Design review of a minibinder against a streptococcal XRE family regulator

The surface covered by the binder was formed by helices, a short strand and neighboring loops of an XRE family transcriptional regulator from Streptococcus, possibly a single domain of that protein. It mixed aliphatic side chains with charged and polar ones.

Target sequence: ARAQAPPRLLGLITAQQVKDELGIKDKTLKRWEDNGLRRYQPPLEDTRKIFYRVSDILKFLGVENGKV

Starting binder, 77 residues: GPAGEFTEAGYRRFMRKPNPSDEEMASMFAALLAVVNDPSASPEERDRAARRLLAVIVKAKRVNGRLPEFFREYMNQ

All structures and all changes in binding came from computation, not experiment. Each variant was built on and compared with the best design so far, called the reference. The first reference was the starting binder, which could not be placed on the target with confidence.

Variant 1. T7V and M25R together were predicted to strengthen binding, and both were carried forward. The binder now had a defined position, yet neither V7 in its first helix nor R25 in its second touched the target consistently. Contacts therefore did not explain the gain, and neither substitution could be credited alone.

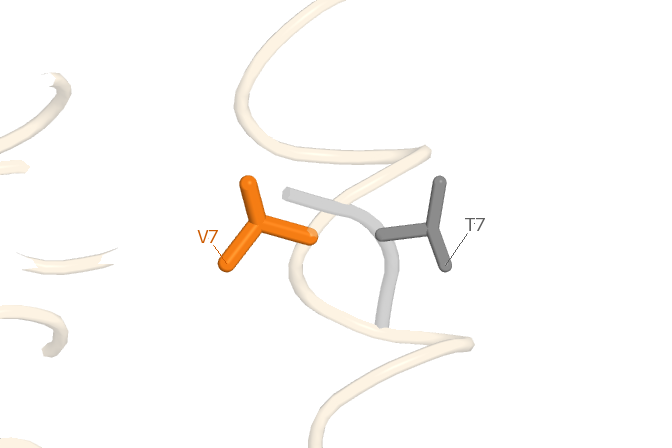
T7V, with the old binder overlaid on the new pose, the old side chain gray and the new one orange; target residues, blue in these close-ups, are too distant to appear. Dashes in these pictures mark polar contacts in a single prediction; only those that persist from model to model count as bonds in the text.

Variant 2. Y74L was predicted to weaken binding. In the reference, this tyrosine in the binder's fourth helix lay against target P7, and with leucine the binder's placement became uncertain. Tyrosine often pairs well with proline, and leucine, lacking both ring and hydroxyl, may have been a poor stand-in.

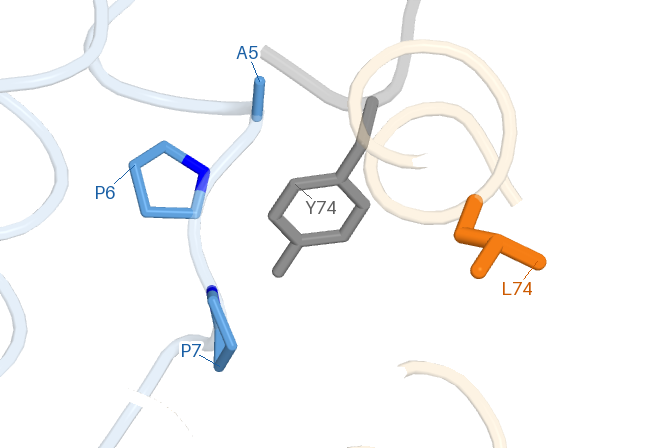
Y74L overlaid on the reference pose, beside target A5, P6 and P7.

Variant 3. Combining L54K with Y74M greatly weakened predicted binding. Binder L54, in the third helix, had nestled among target I13, L22, V54, I57 and L58, where burying a lysine's charge would probably be costly. The tyrosine next to target P7 was also removed, so the loss of a reliable pose could not be assigned to either change.

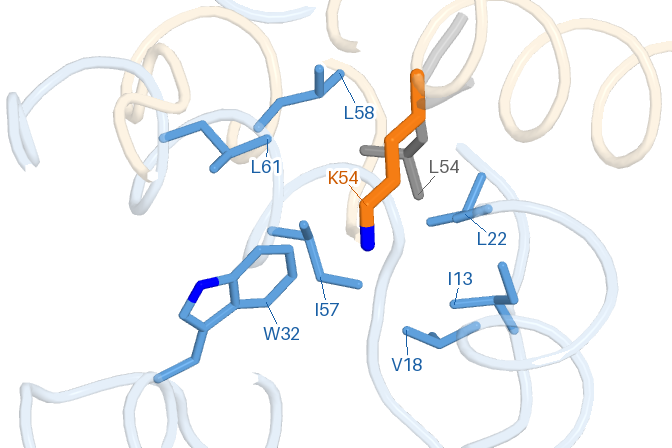
L54K overlaid on the reference pose, among target I13, V18, L22, W32, I57, L58 and L61.

Variant 4. K61H with Q77F was predicted to weaken binding sharply. Binder K61, in the third helix, had only grazed the target loop at E64, N65 and G66, while the terminal Q77 had no lasting contact. Histidine would lose lysine's reach and most of its charge, but such light contacts hardly explained why the binder no longer docked convincingly.

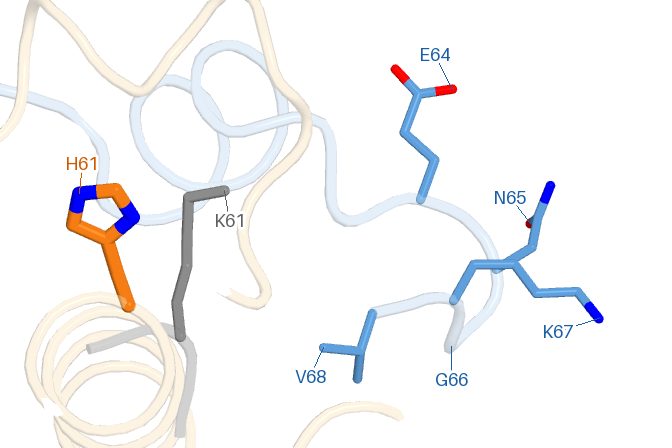
K61H beside target E64, N65, G66, K67 and V68.

Variant 5. For L54V and Q77Y, the prediction was much weaker binding, with no dependable pose. Valine kept binder position 54 hydrophobic, but being shorter it may have underfilled the pocket between target I13, L22 and L58. An effect of the tyrosine at the previously unengaged C-terminus could not be excluded.

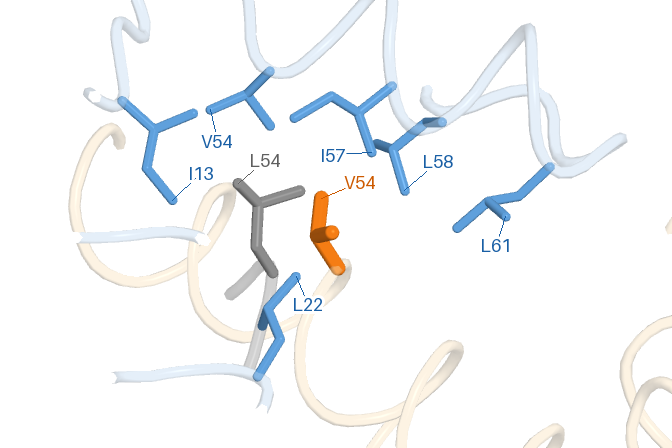
L54V among target I13, L22, V54, I57, L58 and L61.

Variant 6. L54Y plus K61Y was predicted to weaken binding severely. One tyrosine brought bulk and a hydroxyl to the leucine's aliphatic pocket, and the other removed a positive charge near target E64. Either change, or both, could have left the binder without a settled position.

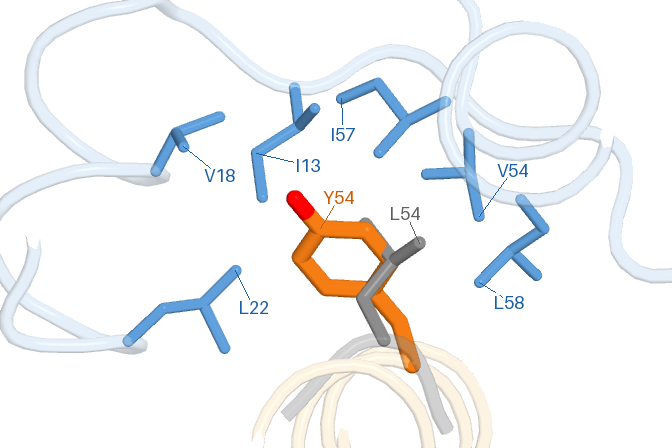
L54Y among target I13, V18, L22, V54, I57 and L58.

Variant 7. A55G and R62K, both in the third helix, together weakened predicted binding. Binder A55 had brushed target E21 and L22, and R62 had hydrogen-bonded to the backbone of target L22 and G23. Lysine has fewer hydrogen-bond donors than arginine and glycine tends to loosen helices, so both were plausible causes of the now uncertain pose.

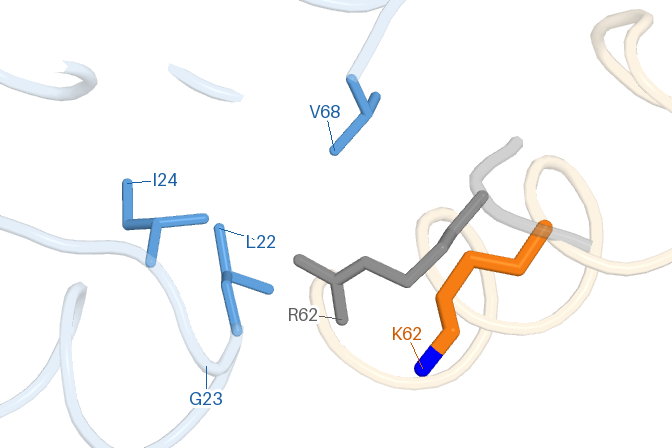
R62K near target L22, G23, I24 and V68.

Variant 8. Y74F was predicted to weaken binding. Phenylalanine preserved the ring that had rested against target P7, yet the complex could not be modelled reliably. Since leucine had also fared worse, the tyrosine hydroxyl may have mattered, although no hydrogen bond from it to the target was identified.

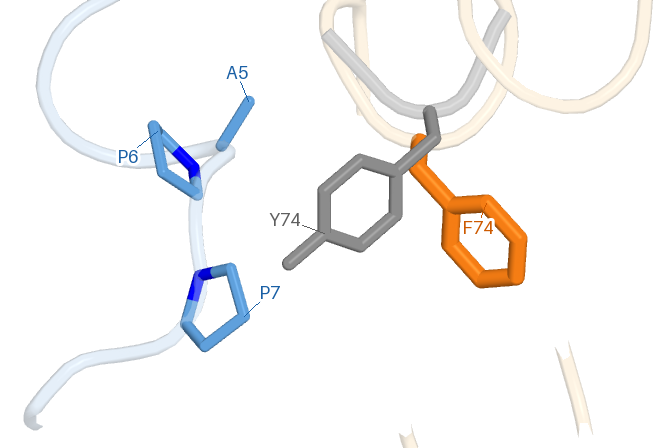
Y74F overlaid on the reference pose, beside target A5, P6 and P7.

Variant 9. V58D alone caused a large drop in predicted binding. Binder V58, in the third helix, had made a hydrophobic contact with target I24, and with aspartate no trustworthy pose remained. A carboxylate there would probably have to shed water without finding a compensating partner.

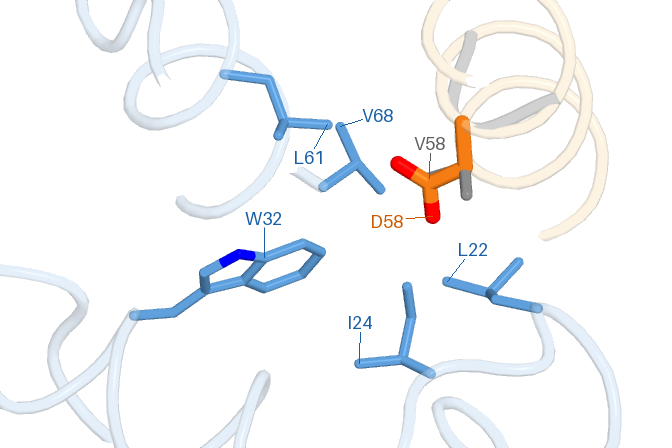
V58D overlaid on the reference pose, near target L22, I24, W32, L61 and V68.

Variant 10. The pair D47E and A55D was predicted to weaken binding greatly. In the binder's third helix, D47 had lightly touched target G11, and A55 had been at the edge of target E21 and L22. Repulsion between the new aspartate and E21 might explain why docking became uncertain, but A55D was not tested alone.

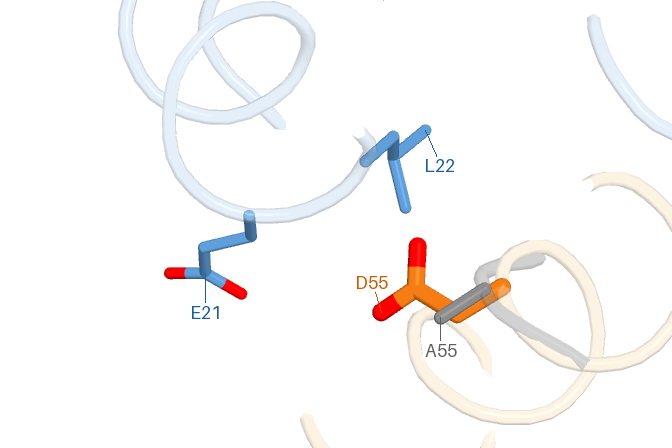
A55D overlaid on the reference pose, beside target E21 and L22.

Variant 11. With N76D, binding was predicted to weaken. Neither asparagine nor aspartate at this site, near the end of the binder's fourth helix, made persistent contact with the target. The interface gave no direct explanation, though negative charge is generally unfavorable at a helix's C-terminal end.

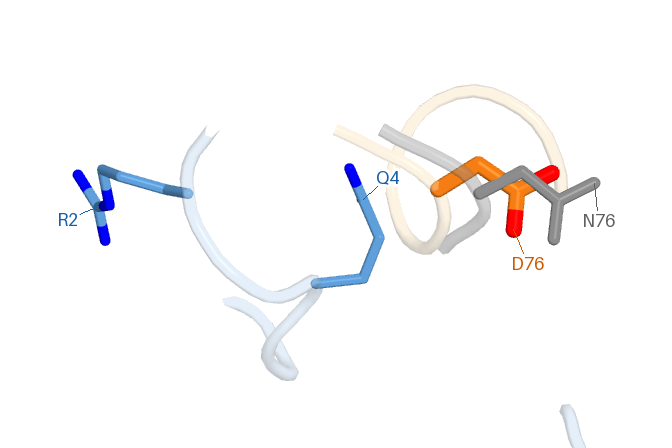
N76D with target R2 and Q4.

Variant 12. L54Y, this time with F71Q, was predicted to weaken binding by a wide margin. Binder F71, in the fourth helix, had covered target L58, L61 and G62, a nonpolar patch that glutamine would be expected to suit poorly. Because the adjoining leucine pocket was disturbed too, the loss of a clear pose could not be traced to one site.

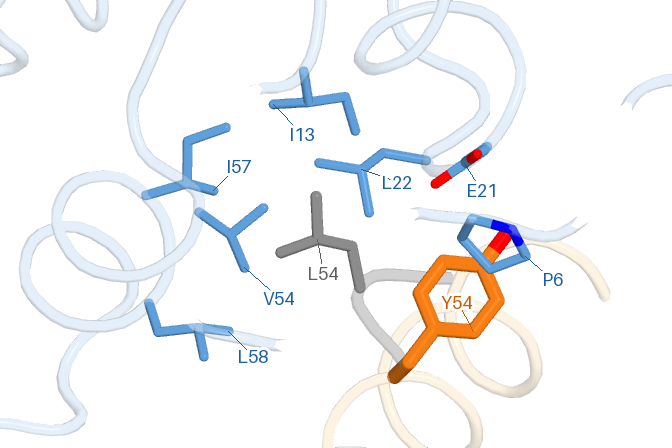
L54Y with target P6, I13, E21, L22, V54, I57 and L58.

Variant 13. L54F was predicted to weaken binding drastically. This variant isolated binder position 54, and even an entirely nonpolar replacement left the binder with no reliable placement. The pocket lined by target I13, L22, V54, I57 and L58 apparently selected for leucine's size and shape as well as its hydrophobicity.

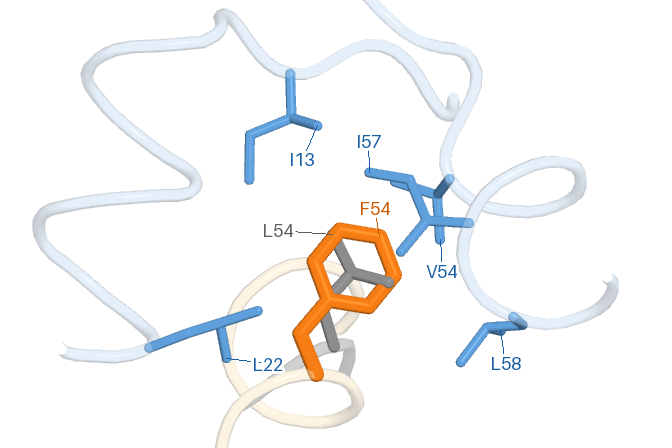
L54F among target I13, L22, V54, I57 and L58.

Variant 14. Predicted binding was far weaker with L54S and K61D, and the pose was again unresolved. Serine would leave the leucine's pocket largely empty, while aspartate reversed the binder's charge near target E64. Both changes looked unfavorable, but their shares could not be separated.

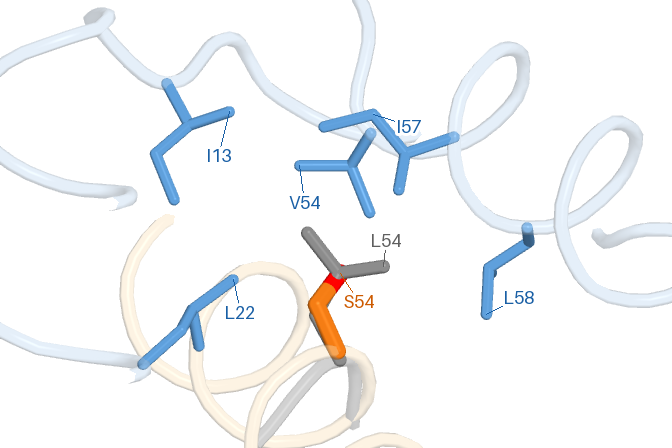
L54S overlaid on the reference pose, among target I13, L22, V54, I57 and L58.

Variant 15. I57V was predicted to strengthen binding greatly, and it joined V7 and R25 in the new reference. In the binder's third helix, isoleucine had contacted target L61, whereas valine reached both L58 and L61. Binder R62 gained a contact with target V68, and binder K61 now met V68 too and hydrogen-bonded to the backbone of target L61 and E64. Removing one methylene group may have let the helix sit more snugly.

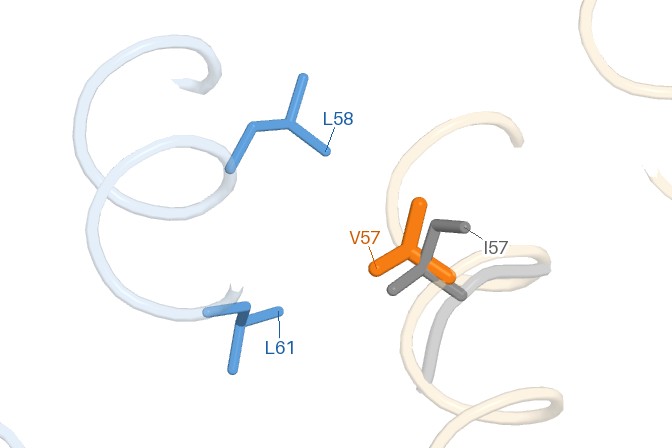
I57V against target L58 and L61.

Variant 16. D47N with K61R was predicted to weaken binding substantially. Binder D47 had been out of regular contact in this reference, whereas N47 touched target G11 and hydrogen-bonded to the backbone of target L12. Binder R61 bonded to target N65, giving up lysine's backbone bonds and its contact with V68. Binder V57 also lost target L61, and binder R62 lost target V68, so the new polar contacts apparently did not repay those losses.

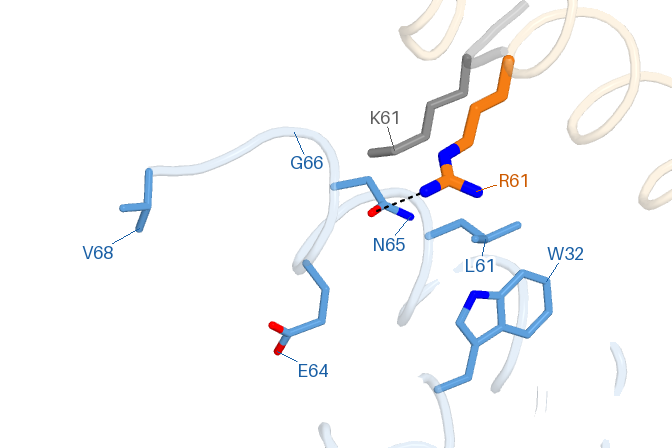
K61R with target W32, L61, E64, N65, G66 and V68.

Variant 17. K61R by itself was predicted to weaken binding heavily. The binder shifted, and arginine leaned against target L61 in place of lysine's hydrogen bonds to the L61 and E64 backbone and its contact with V68. Positive charge was thus not enough, and lysine's compact amino group probably fitted this loop better than a broad guanidinium. This substitution could have accounted for the previous variant's decline without D47N.

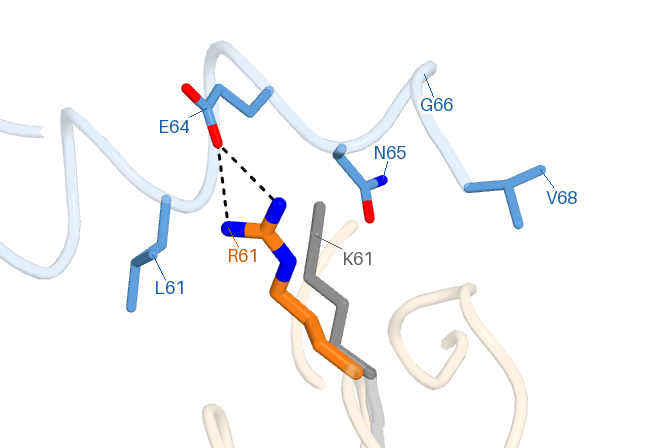
K61R beside target L61, E64, N65, G66 and V68.

Variant 18. A26R left predicted binding essentially unchanged and was not kept. Neither alanine nor arginine at this site in the binder's second helix engaged the target consistently, which probably explained why a long, charged side chain was tolerated.

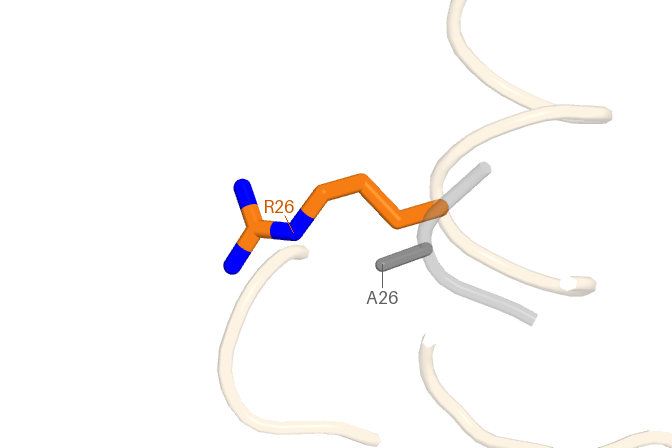
A26R, with no target residue near enough to be drawn.

The best design overall was variant 15, carrying T7V, M25R and I57V. Its interface was modelled with confidence, and it was predicted to bind far more strongly than the starting binder.

Final sequence: GPAGEFVEAGYRRFMRKPNPSDEERASMFAALLAVVNDPSASPEERDRAARRLLAVVVKAKRVNGRLPEFFREYMNQ

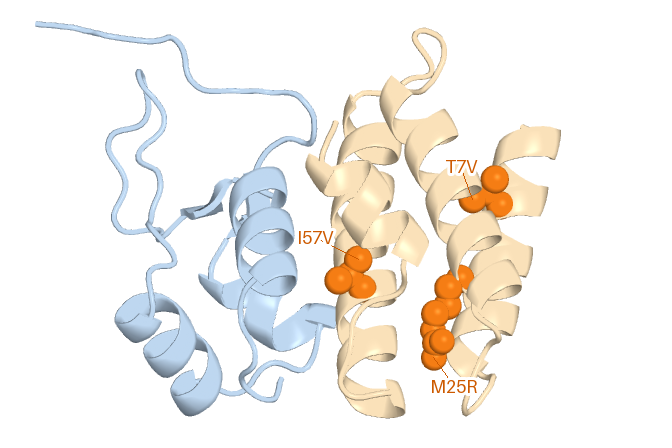
The whole final complex, with the target pale blue, the binder pale orange and side chains that differ from the start as orange spheres.

For this target, the predictions favored a binder helix that laid closely fitted aliphatic side chains into the hydrophobic surface. Leucine was preferred at binder position 54, among target I13, L22, V54, I57 and L58, and valine outperformed isoleucine at 57, against target L58 and L61. Position 58 favored nonpolar valine, which finally lay against target V68. Binder L67, F71 and M75 extended the hydrophobic cover over target L58, K59, L61 and G62, while binder V36 and A50 met target L10, although none of these was varied alone.

At the rim, the models favored lysine at binder position 61, bonding to the backbone of target L61 and E64. The final model also had binder R62 bonding to the backbone of target L22 and G23, and binder R51 forming a salt bridge with target E21. Neither arginine was tested in isolation.

The predictions argued against phenylalanine at binder position 54, aspartate at 58 or 76, arginine at 61, and leucine or phenylalanine in place of Y74, though that tyrosine was not among the final contacts. Every other replacement of L54 or K61 also fared badly, in combination with a second change. Overall, they favored exact side-chain fit in the hydrophobic center and preserved backbone hydrogen bonds around it.